# Designing a minibinder against extracellular globin-2A

The target is extracellular globin-2A from Tylorrhynchus heterochetus.

Target sequence: SSDHCGPLQRLKVKQQWAKAYGVGHERVELGIALWKSMFAQDNDARDLFKRVHGEDVHSPAFEAHMARVFNGLDRVISSLTDEPVLNAQLEHLRQQHIKLGITGHMFNLMRTGLAYVLPAQLGRCFDKEAWAACWDEVIYPGIKHD

Starting binder: MEFESPEEMFRFFAEFWRAFDEIAREIAASSGDDNIIENLRALFAEEDRFFDEFFREMRKFGIDDSFYNFFS

Here is the predicted structure of the unmutated complex.
């Protein structure tokens, strides 16, 4: 397999993320789609969301959470081609995840959620192999704690 | 920091996270700057202080923070 997170794959992932992430309203729609995908995978997460936010995906509380999650994700993905910057971003996120007690299950929900949602945004241009390689080889190992 | 309502607090922090994303991108893109990593670490320290403030404000309003520990 040529499933390696090399320079070409990093560039593809950066470019596809920029297109899917967009600006303004597109980020809101991406966030809604991502959370719905993750809730479909985990009923406990869905029930927690309903208790905290009701079903209002436009609430200030949901908006704040979405902005925080995307802040971390966007900074990592946009740095994929700059190793010193990337490593600083990854280590900072790793420390935050340790502090918050975020588990491997939650990272897996994000992985599969992105794999479902990004093809809907990017169509046939979505490079499944590049995204899987860069998530599995770089992003997940850099931000996880066991 | 003093907020009149949970909604005001959440709107402030949403804009805050967005601003930090933009600042981090600007620091990372500053070609020729020998201090990129030091500047990012200074930004991280400020981000961590505001992150702690965010959870303190949620506790002041009695808001359950379990959801915000779901992937950050």
């Amino acid at each position: 397999s040529s499933d390696h997170c090399g320079p070409l794959q990093r560039l593809k992932v950066k470019q596809q993320w920029a297109k899917a992430y967009g600006v303004g309203h597109e980020r809101v729609e991406l966030g809604i789609a991502l959370w719905k995908s993750m809730f479909a995978q985990d009923n406990d997460a869905r029930d927690l969301f309903k208790r905290v936010h009701g079903e209002d995906v436009h609430s200030p509380a949901f908006e704040a959470h979405m902005a925080r999650v995307f802040n971390g994700l966007d900074r990592v993905i946009s740095s994929l081609t700059d190793e010193p910057v990337l490593n600083a971003q990854l280590e900072h996120l790793r420390q935050q995840h340790i502090k918050l007690g975020i588990t491997g299950h939650m990272f897996n929900l994000m992985r599969t959620g992105l794999a479902y949602v990004l093809p809907a945004q990017l169509g046939r241009c979505f490079d499944k192999e590049a995204w899987a390689a860069c998530w599995d080889e770089v992003i997940y190992p850099g931000i996880k704690h066991d | 920091m003093e907020f009149e309502s949970p909604e005001e607090m959440f709107r402030f922090f949403a804009e805050f996270w967005r601003a930090f994303d933009e600042i981090a991108r600007e620091i990372a893109a500053s070609s020729g700057d020998d201090n990129i990593i030091e500047n990012l670490r200074a930004l991280f320290a400020e981000e961590d202080r505001f992150f702690d403030e965010f959870f303190r404000e949620m506790r002041k309003f009695g808001i359950d923070d379990s959801f915000y520990n779901f992937f950050s």

All structures and effects here are predicted, and none comes from measurement.

## The binder's C-terminal loop and its neighbours

Round 1. At a quick pass, Phe55→Val/Phe71→Leu seems binding-neutral in the model. Val55, on the binder's helix 2, gives up target Leu100. In the C-terminal loop, Leu71 keeps target Met110 and trades Val69, Phe107 and Ile143 for Met38 and Met106, so this hydrophobic pocket apparently accepts another nonpolar shape. The starting binder remains the best design so far.

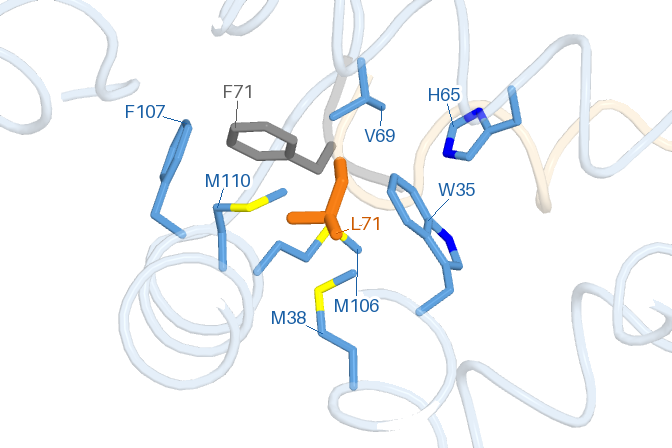
Phe71→Leu near target Met38, Met106 and Met110, with the old side chain gray, the new one orange and target residues blue. Here and below, any dashes link polar atoms that lie close in one sampled model; a bond that most other predictions lack is treated as absent in the text.

Round 2. Computed for Glu7→Asp/Trp17→Ala/Phe67→Trp/Phe70→Lys: essentially unaltered binding. On helix 1, Asp7 still meets target Pro60, while Ala17 retains only Ala67. In the loop, Trp67 touches less of the target, and Lys70 leaves Trp35, Met38 and Met106 for Leu48. The contacts do not explain why these losses cost so little. Nothing is carried forward.

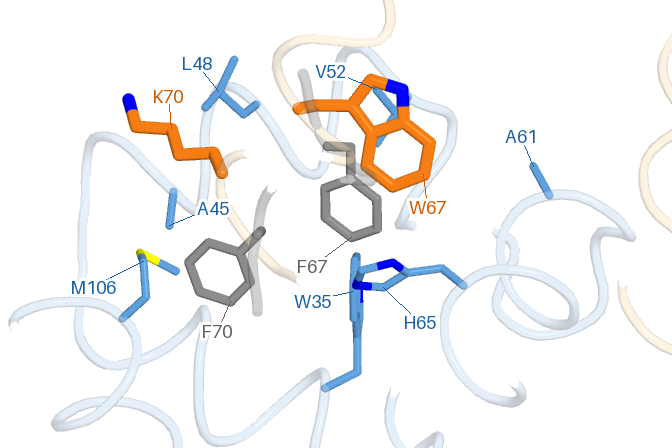
Phe67→Trp/Phe70→Lys with target Trp35, Leu48, Val52, His65 and Met106.

Round 3. Adding Ala14→Ser/Ile36→Met/Phe55→Asn/Phe67→Tyr should, by prediction, make binding far weaker. Ser14 on helix 1 hydrogen-bonds to the backbone of target Ala64. On helix 2, Met36 gains target Val85 and Asn55 loses Leu100. Tyr67 shifts from target Phe39, Phe49 and His65 toward Arg51. Putting polar groups at formerly nonpolar contacts may be the cost, and the swaps are dropped.

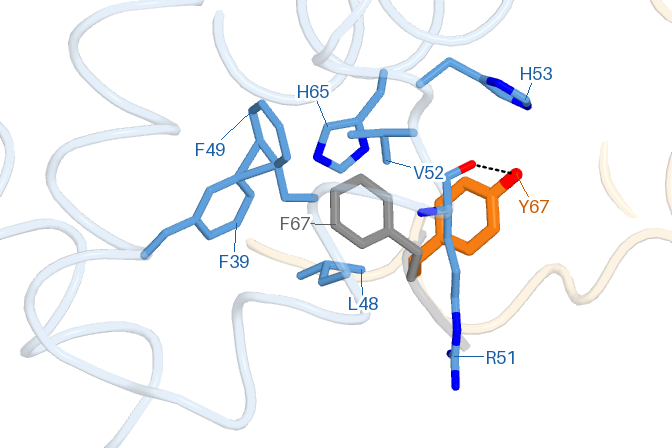
Phe67→Tyr among target Phe39, Leu48, Arg51, Val52 and His65.

Round 4. The Phe10→Tyr/Arg11→Asp/Ala28→Glu/Phe71→His variant is predicted to perform worse than the best design so far. On helix 1, Tyr10 keeps its contacts, Asp11 sits near the like-charged target Glu63, and Glu28 exchanges Val85 for bonds to Arg75 and Gln89. The more polar His71 leaves the hydrophobic pocket for target Thr103. That loss and the repulsion plausibly outweigh the new bonds, and the variant is set aside.

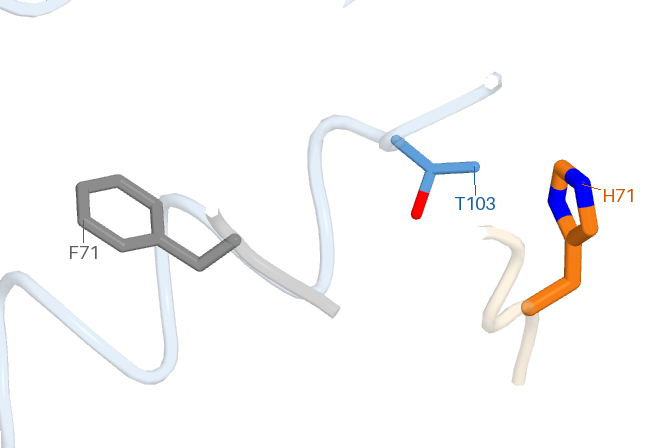
Phe71→His beside target Thr103, with the old binder laid onto the new pose.

## Helix 2 and the target face around His92

Round 5. A first look at the prediction for Ala24→Glu/Glu47→Asp suggests it hurts binding. Glu24 on helix 1 adds a salt bridge to target Arg75 and a hydrogen bond to Gln89. Asp47 on helix 2 keeps target Arg75, loses Asn71, and gains Arg68 and Gln96. Charged groups must shed water to pair up, which may cancel the benefit, and packing is lost elsewhere. Neither swap stays.

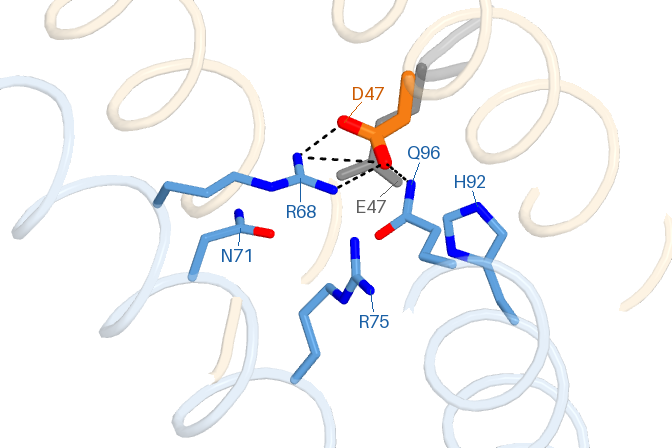
Glu47→Asp with target Arg68, Asn71, Arg75, His92 and Gln96.

Round 6. Glu47→Asn/Phe71→Pro yields tighter computed binding. Asn47 gives up target Asn71 and the Arg75 salt bridge, stays against His92 and hydrogen-bonds to Gln96. Pro71 keeps target Phe107 and Met110, replacing Val69 and Ile143 with Ile102 and Met106. Proline is nonpolar and may also steady the loop, though the credit cannot be divided between the swaps. Both enter the best design so far.

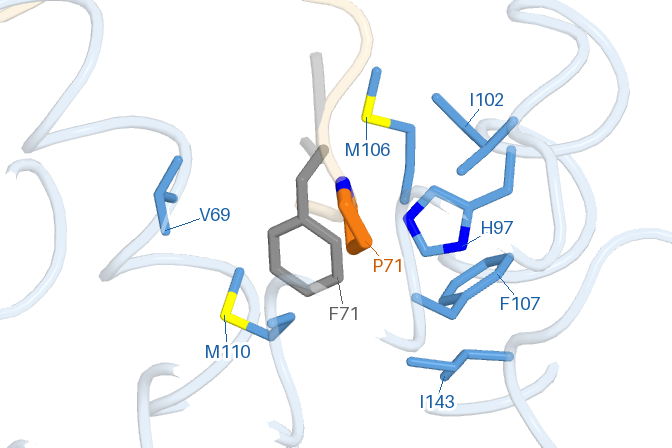
Phe71→Pro among target Val69, Ile102, Met106, Phe107, Met110 and Ile143.

Round 7. Introducing Glu7→Ala/Asp48→Glu is expected to weaken binding greatly. Ala7 still packs against target Pro60. On helix 2, Asp48 hydrogen-bonds to target His92 and Gln96, whereas Glu48 merely rests against His92. The extra methylene probably pushes the carboxylate out of position, making it the likelier culprit. The pair is discarded.

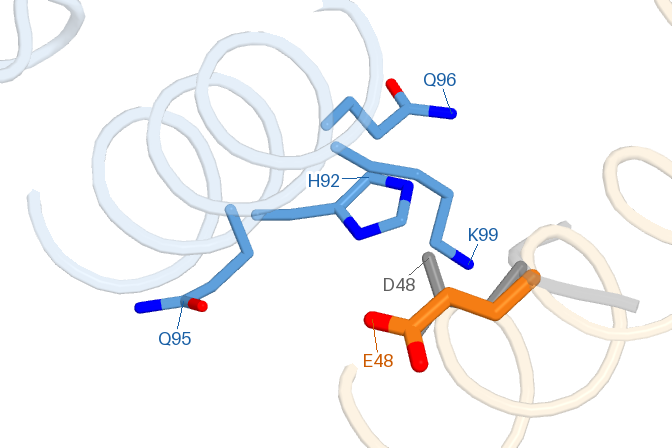
Asp48→Glu near target His92, Gln95, Gln96 and Lys99.

Round 8. In the model, Ala28→Ile/Ile37→Val/Phe44→Tyr/Asn47→His does worse than the best design so far. Ile28 reaches target Val85. Along helix 2, Val37 and His47 keep their predecessors' partners, and Tyr44 adds hydrogen bonding to target Gln89. However, binder Asp48 loses target Gln96 and binder Leu40 loses Val85, perhaps because bulkier neighbours shift the helix. The swaps are not kept.

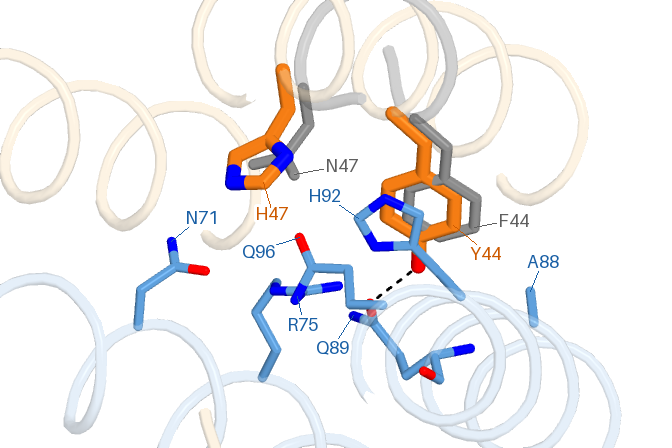
Phe44→Tyr/Asn47→His with target Ala88, Gln89, His92 and Gln96.

Round 9. On a quick computed pass, Phe10→Met/Asp48→Glu seems to hurt binding badly. The variant cannot be placed reliably, so its contacts are unknown. It removes the ring lying on target Pro60, Ala61 and Ala64 and again lengthens Asp48, which strengthens the suspicion from round 7. Both originals stay.

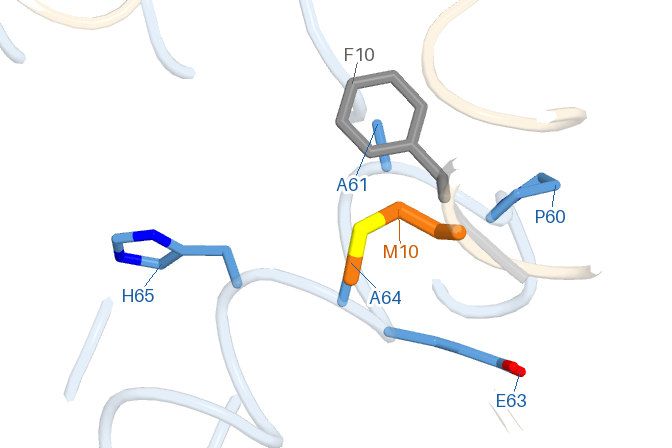
Phe10→Met near target Pro60, Ala61 and Ala64, with the variant laid onto the earlier design's pose.

## The loop and helix 1 around target Arg68

Round 10. Computed for Tyr68→Gln/Asn69→Phe: much weaker binding, with no dependable pose. In the loop, binder Tyr68 lies against target His65 and bonds through its backbone to Arg68, while Asn69 only grazes Leu100, Ile102 and Met106. Removing one ring or inserting the other could unseat the loop. Neither is adopted.

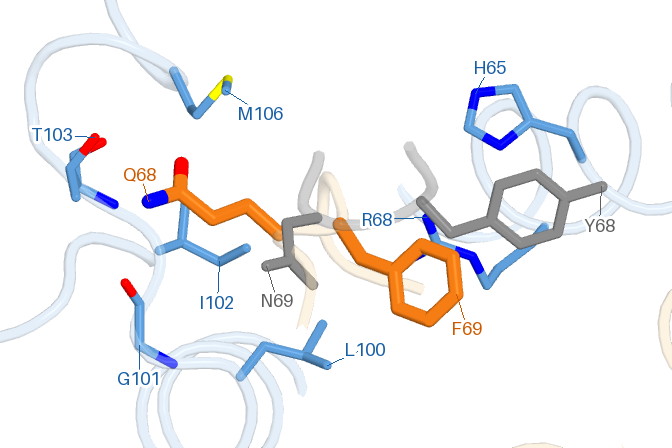
Tyr68→Gln/Asn69→Phe near target His65, Arg68, Leu100 and Ile102, with the variant laid onto the earlier design's pose.

Round 11. With Ala14→Val/Tyr68→Arg, predicted binding should be far weaker. Again no trustworthy pose emerges. Binder Ala14 sits against target Glu63 and Ala64, where a branched side chain may not fit. The other swap replaces the ring on target His65 with a positive charge near the target's own Arg68. The best design so far is unchanged.

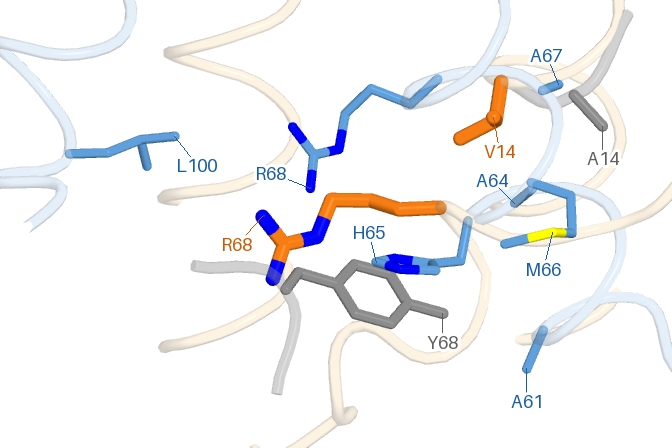
Ala14→Val/Tyr68→Arg near target Ala64, His65 and Arg68, with the variant laid onto the earlier design's pose.

Round 12. Against the target, Glu7→Asp/Ala24→Ile/Phe67→Ile/Ser72→Phe is predicted to outperform the best design so far. Asp7 keeps target Pro60, Ile24 settles on Arg75, and Ile67 adds Trp35 and Phe39 to Leu48 and Val52. At the binder's C-terminus, Phe72 hydrogen-bonds through its backbone to target Arg68 and His97, and its ring enters a pocket that serine leaves unfilled, lined by Val69, Leu73, Leu93, Met110, Trp135, Ile139 and Ile143. This burial is a likely contributor, although no variant isolates it. All four swaps are carried forward.

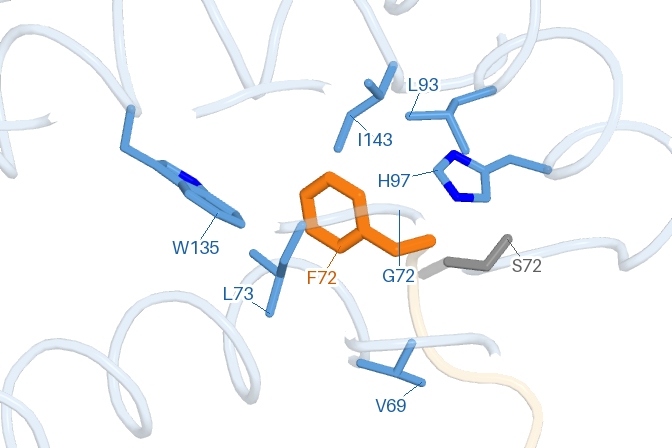
Ser72→Phe among target Val69, Leu73, Leu93, His97, Trp135 and Ile143.

## Helix 1 and the target face around Asp74

Round 13. At first glance, Asp7→Pro/Arg11→Tyr/Phe20→Tyr/Asp48→Ser seems very damaging to predicted binding. The model finds no reliable placement. Before the swaps, binder Asp7 and Arg11 touch target Pro60, and Phe20 lies on Arg75. Proline may disturb helix 1, and serine is probably too short to reproduce the bonds of Asp48 to target His92 and Gln96. None is retained.

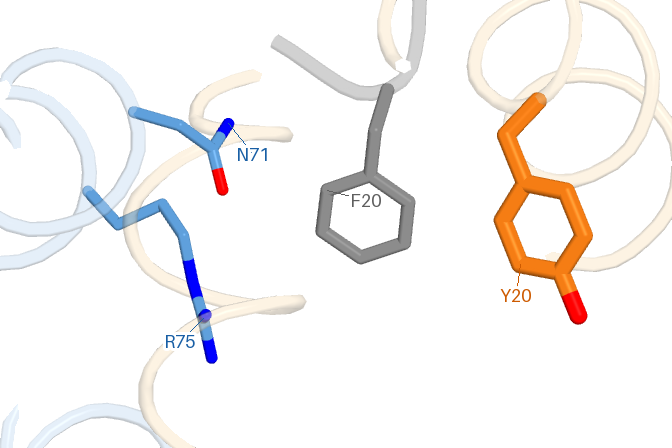
Phe20→Tyr near target Asn71 and Arg75, with the variant laid onto the earlier design's pose.

Round 14. Arg25→Phe/Phe54→Leu/Phe55→Val/Phe72→Leu gives weaker computed binding. Phe25 on helix 1 trades the salt bridge with target Asp74 for contact with Ser78. On helix 2, Leu54 loses target Ala64 and His65, and Val55 loses Leu100. Leu72 keeps target Leu73 and Leu93 but no longer reaches Met110, Trp135, Ile139 or Ile143. Thinner packing plausibly accounts for the drop, and the variant is set aside.

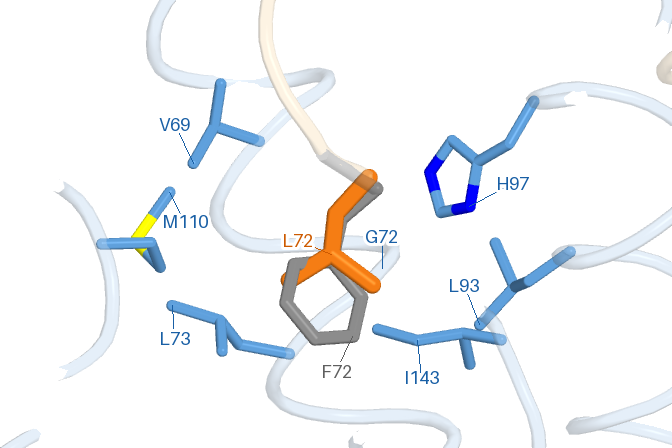
Phe72→Leu among target Leu73, Leu93, His97, Met110 and Ile143.

Round 15. Adding Asp21→Asn/Asp33→Arg is expected to make binding little different. Asn21 on helix 1 keeps the hydrogen bond to target Tyr21 and turns a like-charge encounter with Asp74 into another. Arg33, in the loop between the helices, forms a salt bridge with target Asp82. Both look favorable, but water may compete for such contacts. The swaps are not carried forward.

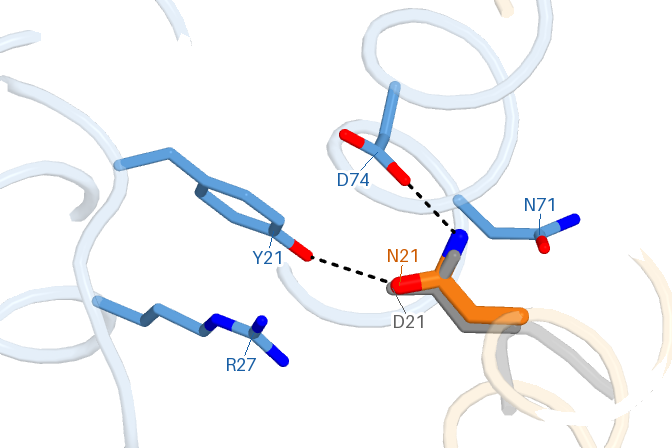
Asp21→Asn with target Tyr21, Arg27, Asn71 and Asp74.

Round 16. The Ala14→Lys/Arg25→Leu variant fares far worse in prediction than the best design so far. With no credible pose, the reasons are inferred: lysine may be too large for the spot against target Glu63 and Ala64, and leucine cannot form the salt bridge to Asp74. Both are dropped.

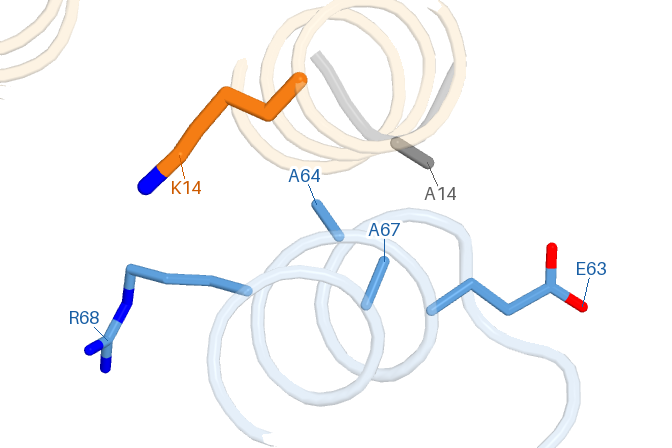
Ala14→Lys near target Glu63, Ala64, Ala67 and Arg68, with the variant laid onto the earlier design's pose.

## The whole interface

The overall best design comes from round 12. It carries Glu7→Asp/Ala24→Ile/Glu47→Asn/Phe67→Ile/Phe71→Pro/Ser72→Phe and is predicted, with a confidently modelled interface, to bind better than the start.

Final binder: MEFESPDEMFRFFAEFWRAFDEIIREIAASSGDDNIIENLRALFAENDRFFDEFFREMRKFGIDDSIYNFPF

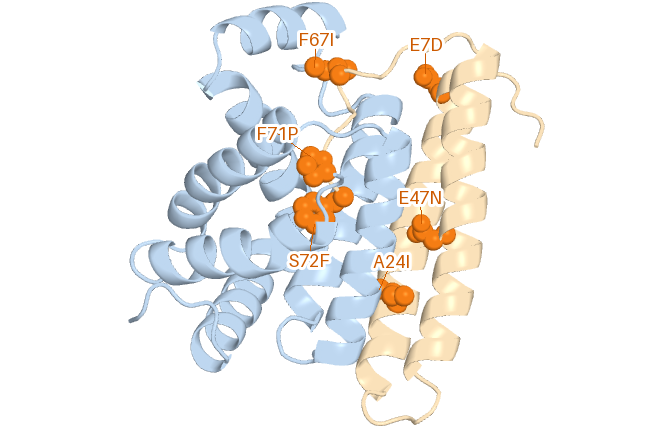
The final complex, with the target pale blue, the binder pale orange and side chains that differ from the start as orange spheres.

The predictions favor a C-terminal loop that fills the target's hydrophobic pockets: a large aromatic at binder position 72 reaching Trp135 and Ile143, a nonpolar residue such as proline at 71, isoleucine at 67, and the Tyr68 ring against target His65. On helix 2, they favor Asp48 and the neutral Asn47 facing target His92 and Gln96, flanked by phenylalanines at 44, 51, 54 and 55. On helix 1, they favor Phe10 and a small Ala14 against target Ala64, Ile24 against Arg75, and Arg25 paired with Asp74.

They argue against replacing binder Ala14, Asp48 or Tyr68, since every variant that does so is far worse, though always alongside other swaps. They also discourage giving up nonpolar packing for polar contacts: extra salt bridges and hydrogen bonds repeatedly appear in variants with no predicted gain.